Researcher: What surface does this nanobody cover? The target is a DsrE/DsrF-like family protein from Halobacteriales.

Target sequence: MGLLDSLFKDGGTPTEDGTESDDGTTGGRAPTAEGGTGTKYAILMNAGPDDFAAAGNGFQYAIELDDAGYEVDVFLDGVATKWPAEFADDPGRPFSRNWTLIEQRDLLAGACGYCANAFDSQAACEASGVTLLSDSDEHAPAVAQLADEGYEILTI

Starting nanobody: DVQLVESGGGLVQAGGSLGLSCAASGTLSRINVMGWYRQAPGKQREMVATSTDEDYNYYADSAKGRFTISRDNAKNTVYLQMNSLKPEDTAVYYCNYRQYDLGGIVDDYWGQGTQVTVSS

Computed backbone of the complex, before any changes:
Amino acid sequence: MGLLDSLFKDGGTPTEDGTESDDGTTGGRAPTAEGGTGTKYAILMNAGPDDFAAAGNGFQYAIELDDAGYEVDVFLDGVATKWPAEFADDPGRPFSRNWTLIEQRDLLAGACGYCANAFDSQAACEASGVTLLSDSDEHAPAVAQLADEGYEILTI
Amino acid sequence: DVQLVESGGGLVQAGGSLGLSCAASGTLSRINVMGWYRQAPGKQREMVATSTDEDYNYYADSAKGRFTISRDNAKNTVYLQMNSLKPEDTAVYYCNYRQYDLGGIVDDYWGQGTQVTVSS
């Protein structure tokens, strides 16, 4: 079972299409910090430990969007697949608050299996309970599928 | 260049309490972690508790429930309140200041250490 498939079906992909979607022709919808919207975000984290300021921003964006009521899914790609090991080895490091919140709120959709293997992070991802979204020879997430399912995609 | 001034160590009976403090000065980073580590004779230095500049606190299992870390960012000072002390808490306690830059480079600064001795 891929966490990506589970999240897309639960997170407002085809199962939500059974309701009337928001009509872009009706004016007056104002975004608010309360209640959120129907908008959902995929945060594709590429920034790894060597660019931790960028990664810190990505973690912060996930928490801010979730606090505002948006559906948020965080994906670890590229060298960002090293983050589970980094936080496990140094749980008191900067950004550990938001990393812990992301885990506790189940915002972490998973990690690319190809990249986790390429960067020797597969075991650490599994030990931390991070789902590998693909086999070690296949990239994930399927970005076109995220777009088709209506995600706003933020690349960090 | 960071200087650390530790205080508060000493001799205490088992079950007692002791407070440590450590003030940092010099060229301080905005993103930092302050903390307490300890080293008993013949053992490796181990983390006791850390506190980020955003007040996220993390504790070793041996410290949970007995020790409390806190910090005063205006004074760049970290405190460790140790309660219910046991003889196995006997160690030299070191203040640590770990700083980060935007590239993720980590520099560690250590205090000279303060002895905590817990008698049975």
């Amino acid at each position: 079972m891929g966490l990506l498939d589970s999240l897309f079906k639960d997170g407002g992909t085809p199962t939500e299409d059974g309701t009337e979607s928001d009509d872009g022709t009706t004016g007056g919808r104002a975004p608010t910090a309360e209640g959120g919207t129907g908008t959902k975000y995929a945060i594709l984290m590429n920034a790894g430990p060597d660019d931790f300021a960028a990664a810190g921003n990505g973690f912060q964006y996930a928490i801010e969007l979730d606090d505002a009521g948006y559906e948020v899914d965080v994906f670890l790609d590229g060298v960002a697949t090293k983050w589970p090991a980094e936080f496990a080895d140094d749980p008191g490091r900067p950004f550990s608050r938001n990393w812990t919140l992301i885990e506790q709120r189940d915002l972490l959709a998973g990690a690319c299996g190809y990249c986790a293997n390429a960067f020797d992070s597969q075991a650490a991802c599994e030990a931390s309970g991070v789902t590998l979204l693909s086999d070690s020879d296949e990239h994930a997430p399927a970005v076109a599928q995220l777009a088709d399912e209506g995600y706003e995609i933020l690349t960090i | 260049d960071v200087q650390l001034v530790e205080s508060g160590g000493g001799l205490v009976q088992a079950g007692g309490s002791l407070g440590l403090s450590c003030a940092a000065s010099g060229t301080l980073s905005r993103i930092n972690v302050m903390g307490w580590y300890r080293q008993a004779p013949g053992k490796q230095r181990e983390m006791v508790a850390t506190s980020t500049d955003e007040d996220y606190n993390y504790y070793a299992d041996s410290a949970k429930g007995r020790f409390t870390i806190s910090r005063d960012n205006a004074k760049n000072t970290v405190y460790l309140q140790m309660n219910s002390l046991k003889p196995e808490d006997t160690a030299v306690y070191y203040c640590n200041y770990r700083q980060y830059d935007l590239g993720g480079i980590v520099d560690d600064y250590w205090g000279q250490g303060t002895q905590v001795t817990v008698s049975s």

Modeller: It covers the target's loop from D90 to F95, the helix that follows with S96, R97 and T100, and a neighbouring patch around F52 and A53. Numbering runs sequentially along each chain, without an antibody scheme. The structures and binding effects here are computed, so however believable, they remain unmeasured.

In the binder's CDR1, I31 rests on target F52 and P94, and V33 on R93 and P94. In CDR2, the backbones of E54 and D55 hydrogen-bond to target R97, Y56 lies along the helix, and Y58 covers P91 and G92. In CDR3, R98 forms a salt bridge with target D90, Y100 sits against F52 and P94, and L102 meets A53.

Researcher: What does Y56→F do to the binder?

Modeller: The variant is predicted to bind better and becomes the reference, the best design so far. Tyrosine lies against target S96 and R97 and hydrogen-bonds to T100. Phenylalanine keeps the packing without that bond, which suggests that the ring is what counts and the hydroxyl does not repay the cost of leaving water.

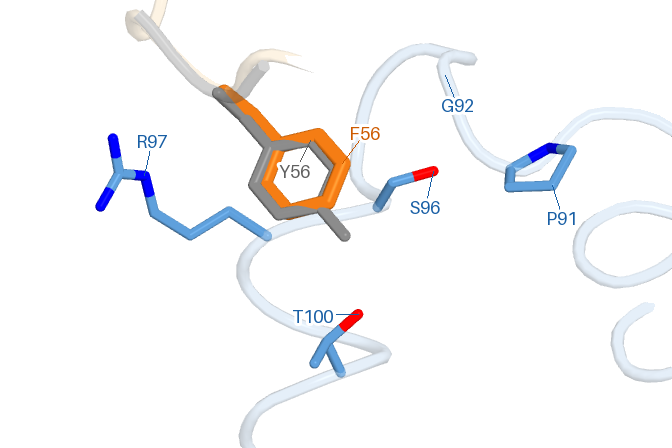
Y56→F near target S96, R97 and T100, with the old side chain gray, the new one orange and target residues blue. Throughout, dashed lines are the polar contacts of just the one model drawn; the discussion ignores those that don't recur across predictions.

Researcher: What about Y100→T in CDR3?

Modeller: Predicted binding is far worse. The binder's tyrosine rests on target F52 and P94, and with threonine no reliable pose emerges. A short, branched side chain probably cannot cover those nonpolar rings as an aromatic one does.

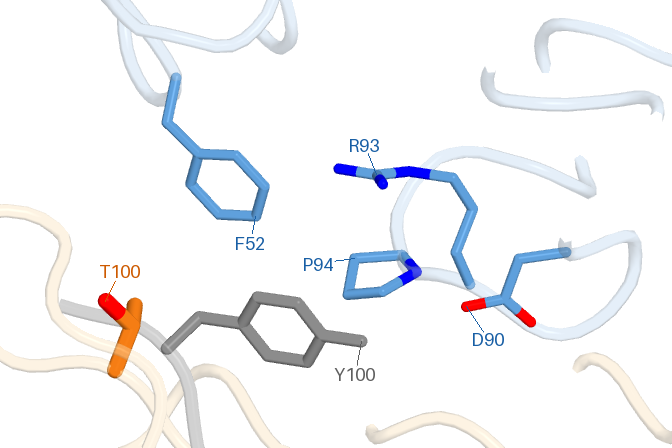
Y100→T beside target F52 and P94.

Researcher: And Y58→R + Y100→S + D101→T?

Modeller: This is predicted to bind far worse, with no dependable placement on the target. It removes the binder's ring over P91 and G92 and its ring against F52 and P94, while D101 only grazes target F52 in the reference. The lost rings are the likely cause, though the changes cannot be separated here.

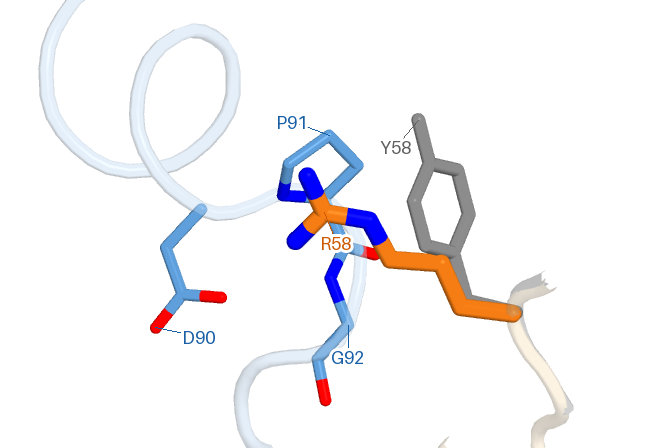
The Y58→R change beside target D90, P91 and G92.

Researcher: How does Y58→I fare?

Modeller: It is predicted to bind worse. Isoleucine still reaches target P91 but no longer covers G92, and the pose moves. Binder V33 loses its contact with P94, and E54 its backbone hydrogen bond to R97. Glycine leaves the loop's backbone exposed, and a flat ring may fit that surface better than a branched chain does.

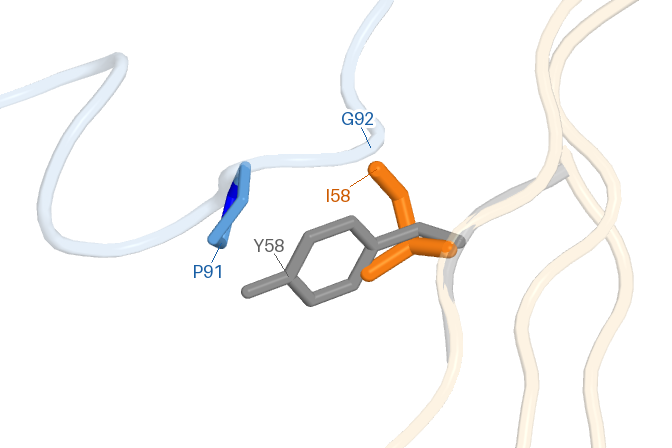
Y58→I beside target P91 and G92.

Researcher: What happens with Y100→F?

Modeller: The prediction is for worse binding. Phenylalanine meets target F52 and P94 just as tyrosine does, so the contacts do not explain the loss. The hydroxyl seems useful here, although it is dispensable at binder position 56.

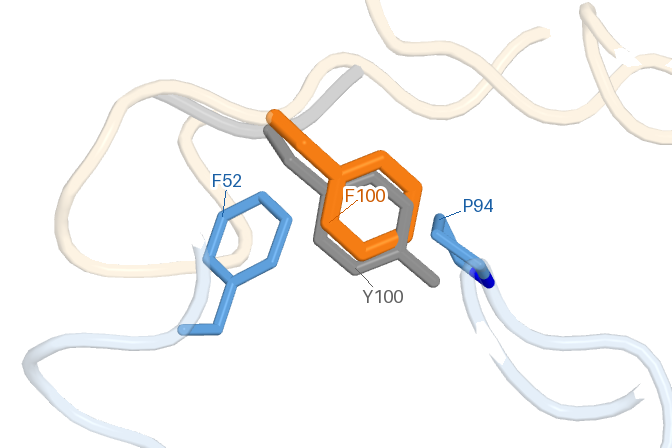
Y100→F against target F52 and P94.

Researcher: And I105→K?

Modeller: That variant is predicted to bind better, so K105 joins F56 in the reference. Neither isoleucine nor lysine keeps a lasting contact with the target from this CDR3 position. The target is acidic overall and might favor added positive charge, but that is conjecture.

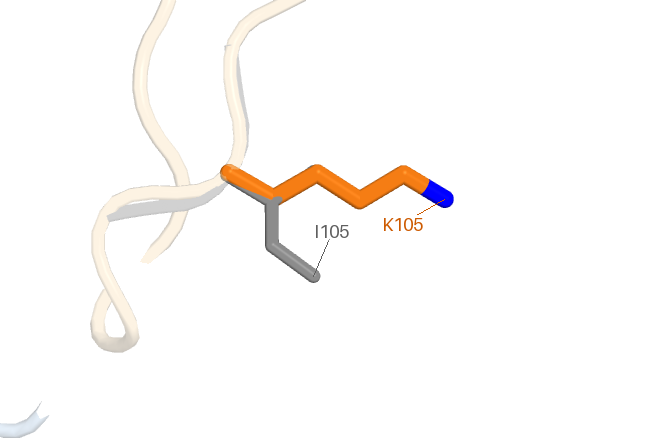
I105→K, with no target residue close enough to be drawn.

Researcher: What comes of I31→L + R98→E + Y100→F?

Modeller: Binding is predicted to be far worse, and the pose becomes uncertain. In the reference, binder I31 and Y100 share target F52 and P94, while R98 pairs with D90. Glutamate would put a negative charge where that aspartate has a positive partner. Repulsion is plausible, but Y100→F is already unfavorable alone and leucine's share is unknown.

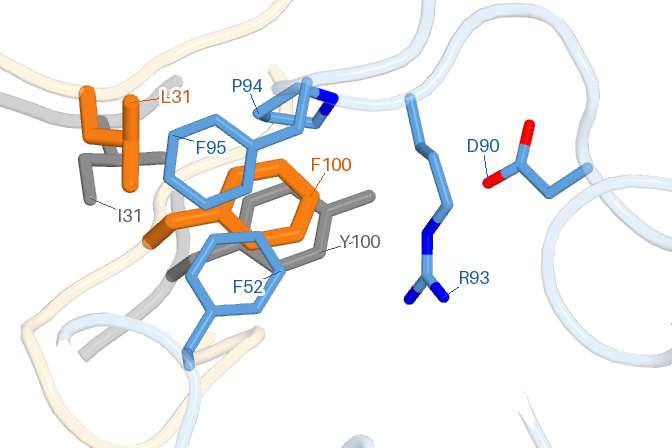
The Y100→F and I31→L changes near target F52, R93 and P94.

Researcher: How does the binder take F56→N?

Modeller: It is predicted to bind far worse. Asparagine gains a hydrogen bond to target S96 and still touches R97, but it lacks the broad face that phenylalanine lays across both. Together with the tyrosine result, this suggests that covering the helix is worth more here than hydrogen bonding to it.

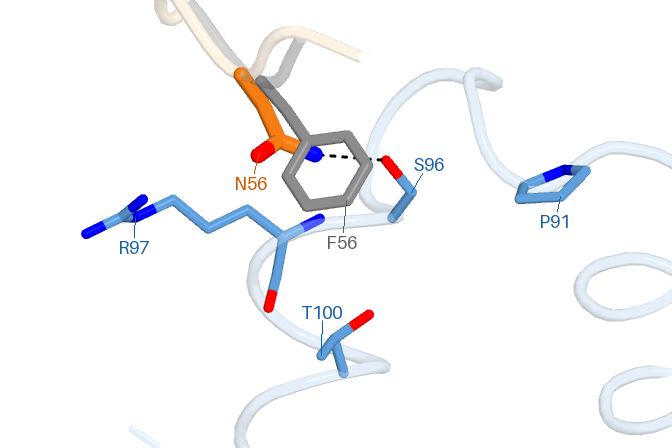
F56→N beside target S96 and R97.

Researcher: And Y58→K?

Modeller: Far worse binding is predicted, without a trustworthy pose. A flexible, charged chain replaces the ring over target P91 and G92. Since isoleucine also falls short, though by less, the site appears to want a nonpolar surface, preferably a flat one.

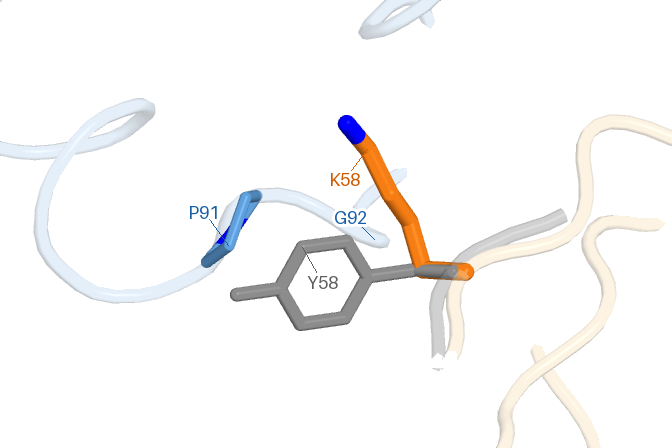
Y58→K beside target P91 and G92.

Researcher: What about R30→D + T52→Y + L102→D?

Modeller: The combination is predicted to bind far worse, and the binder finds no clear position. In the reference, its R30 has no persistent target contact, its T52 skims G92, R93 and P94, and its L102 brushes target F52 and A53. Tyrosine could crowd the loop, and the added negative charge could suit an acidic target poorly, but no single change can be blamed.

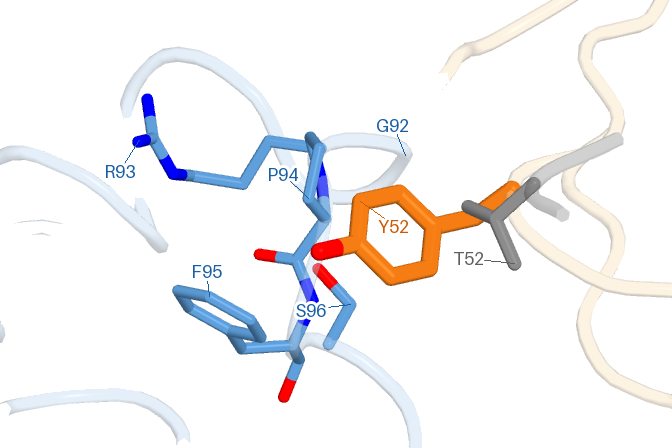
The T52→Y change near target G92, R93 and P94.

Researcher: What does T52→I do alone?

Modeller: It is predicted to bind far worse, again leaving the pose unresolved. The binder's threonine only lightly touches target G92, R93 and P94, but that need not mean there is room to spare. Isoleucine adds bulk and removes a hydroxyl, which may be awkward so close to polar backbone.

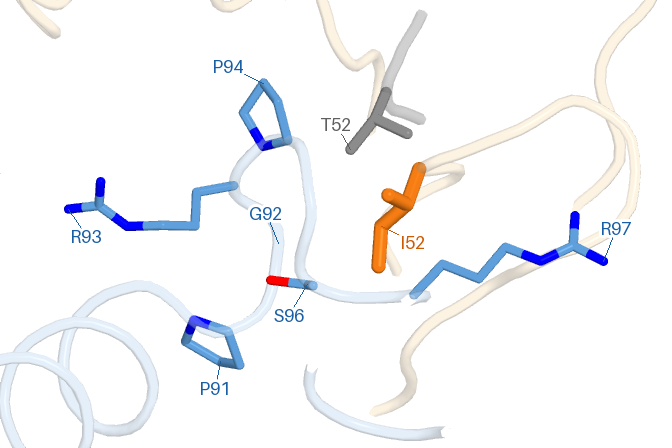
T52→I beside target G92, R93 and P94.

Researcher: And Y100→L?

Modeller: The variant is predicted to bind far worse and has no convincing pose. Leucine is hydrophobic, yet it does not stand in for tyrosine against target F52 and P94. Phenylalanine holds those contacts, so aromatic shape appears to matter beyond hydrophobicity.

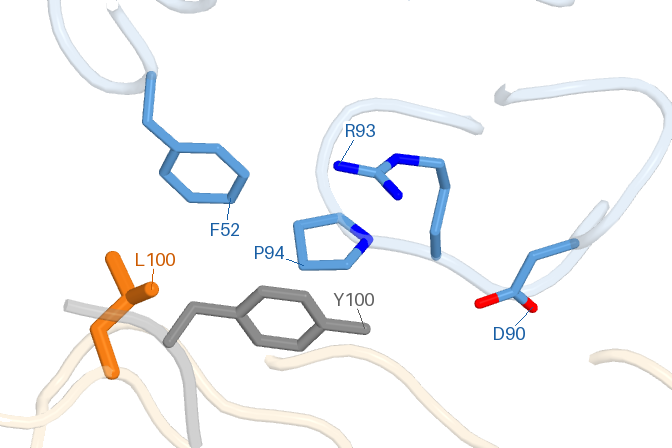
Y100→L near target F52 and P94.

Researcher: How about I31→Q in CDR1?

Modeller: Predicted binding is worse. Glutamine keeps isoleucine's contact with target F52 but gives up P94. Binder Y100 gains a hydrogen bond to D90 and a contact with R93, apparently without making up the difference. A nonpolar side chain that spans the target's phenylalanine and proline seems the better fit.

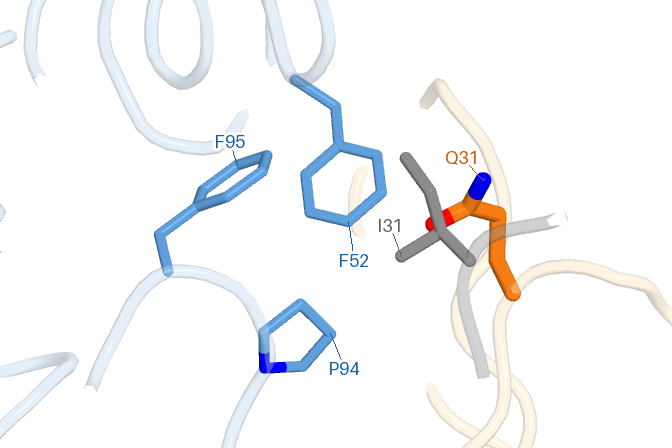
I31→Q beside target F52 and P94.

Researcher: What is the effect of Y100→R?

Modeller: It is predicted to bind far worse. Arginine might seem a partner for the nearby target D90, but no settled pose appears. As with threonine and leucine, the likely problem is losing the aromatic ring against F52 and P94.

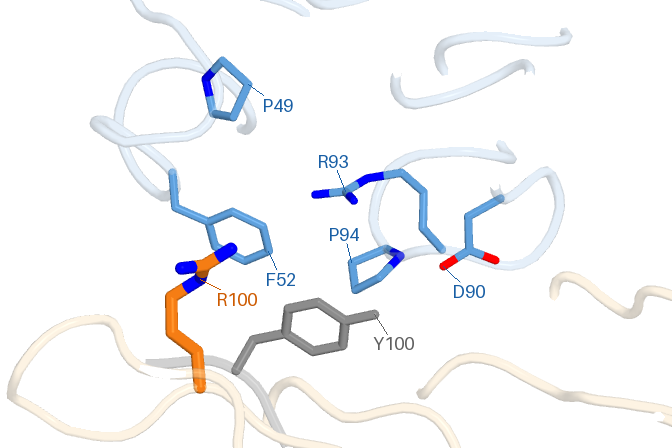
Y100→R near target F52, D90, R93 and P94.

Researcher: And I31→S + R98→L + D101→N?

Modeller: Together they give far worse predicted binding and no reliable pose. Serine offers little of isoleucine's surface for target F52 and P94, leucine cannot form the salt bridge to D90, and the binder's D101 makes only a glancing contact to begin with. The result fits a role for I31 and R98 without isolating either.

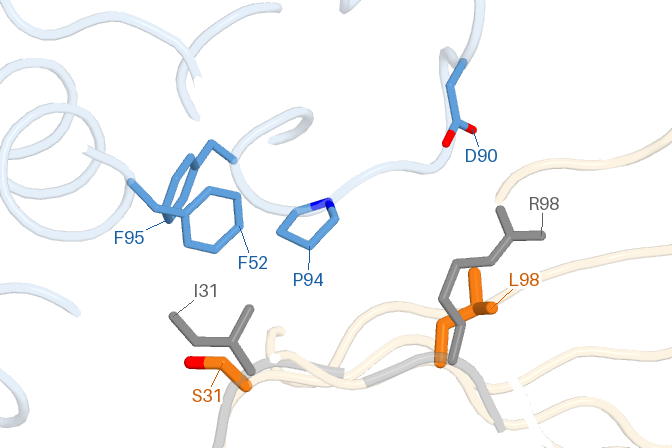
The R98→L and I31→S changes near target F52, D90 and P94.

Researcher: What about T52→N + G103→S + D108→E?

Modeller: This variant is predicted to bind better, and all three changes enter the reference. Where the binder's threonine merely skims the loop, asparagine hydrogen-bonds to the backbone of target R93. Serine, like the glycine it replaces, just brushes target P49, D50 and F52, and position 108 has no stable target contact with either acid. The new bond is an attractive explanation, but the gain belongs to the set.

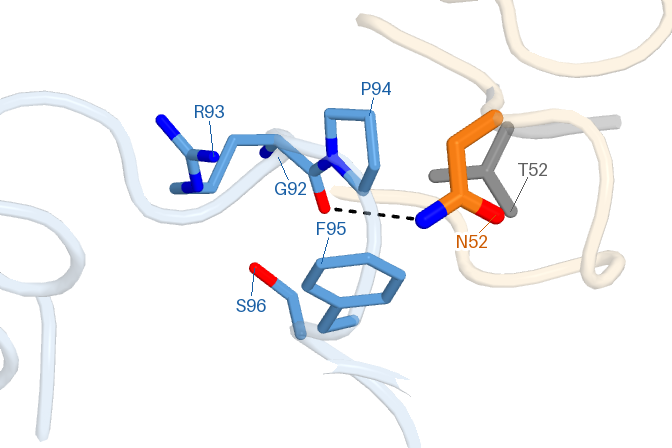
The T52→N change beside target G92, R93 and P94.

Researcher: And N52→A in that binder?

Modeller: It is predicted to bind worse. The bond to the backbone of target R93 disappears, and alanine scarcely reaches G92. Binder E54 picks up a contact with P94, while F56 loses one it has with target T100 in the reference. This supports a contribution from asparagine, though the comparison is with alanine rather than the original threonine. A compact polar group seems to suit the site, with a small nonpolar one tolerated better than a bulky one.

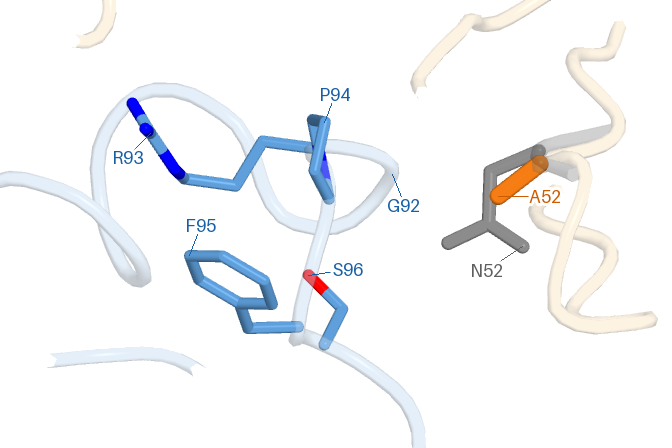
N52→A beside target G92, R93 and P94.

Researcher: What does G104→M do?

Modeller: The prediction is that it binds worse. Glycine hardly touches target F52, whereas methionine settles against P49, D50 and F52. The added contacts do not explain the loss. CDR3 may need glycine's flexibility, or covering the charged D50 may carry a cost.

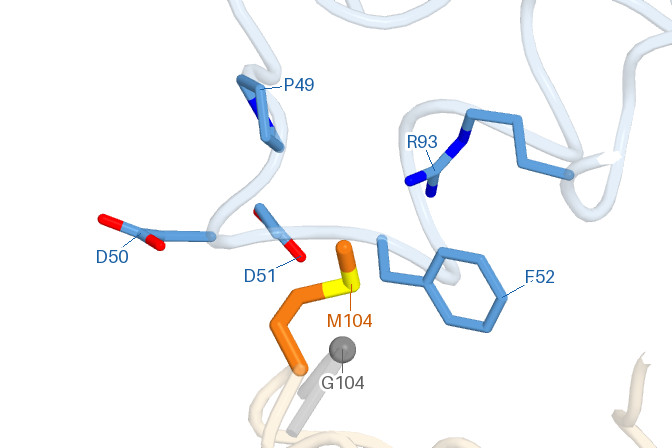
G104→M near target P49, D50 and F52.

Researcher: Which design is best overall?

Modeller: The one carrying T52→N + Y56→F + G103→S + I105→K + D108→E. It is predicted to bind far better than the starting nanobody, with moderate confidence in the modelled interface.

Final nanobody: DVQLVESGGGLVQAGGSLGLSCAASGTLSRINVMGWYRQAPGKQREMVATSNDEDFNYYADSAKGRFTISRDNAKNTVYLQMNSLKPEDTAVYYCNYRQYDLSGKVDEYWGQGTQVTVSS

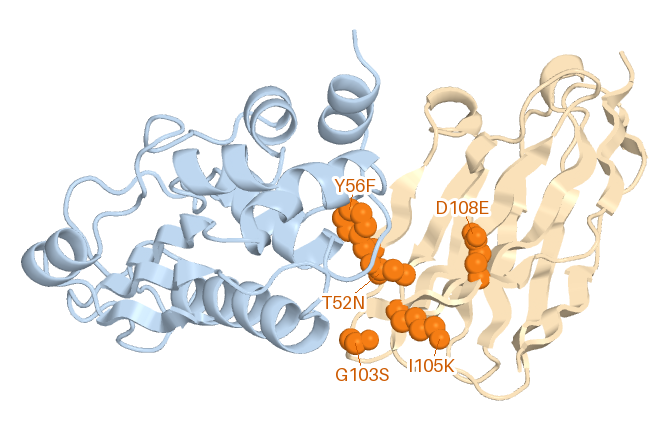
The whole final complex, with the target pale blue, the binder pale orange and the side chains that differ from the start as orange spheres.

Researcher: So what does this target want from a binder?

Modeller: The predictions favor nonpolar and aromatic cover for its exposed rings. Target F52 and P94 are best served by isoleucine at binder position 31 and tyrosine at 100, with V33 alongside on R93 and P94. They also favor tyrosine at 58 over target P91, and phenylalanine at 56 across G92, S96, R97 and T100.

The favored polar contacts are specific: a compact side chain such as asparagine at binder position 52 for the backbone of target R93, and R98 opposite D90, although that arginine is only ever changed in combination. Lysine is preferred to isoleucine at 105, for reasons the contacts leave open.

The predictions argue against replacing the binder's aromatic rings with aliphatic, small polar or charged side chains, dropping the hydroxyl of its Y100, making position 31 polar, or putting bulky hydrophobic groups at 52 or 104. On this surface, an extra contact or hydrogen bond does not by itself mean better predicted binding.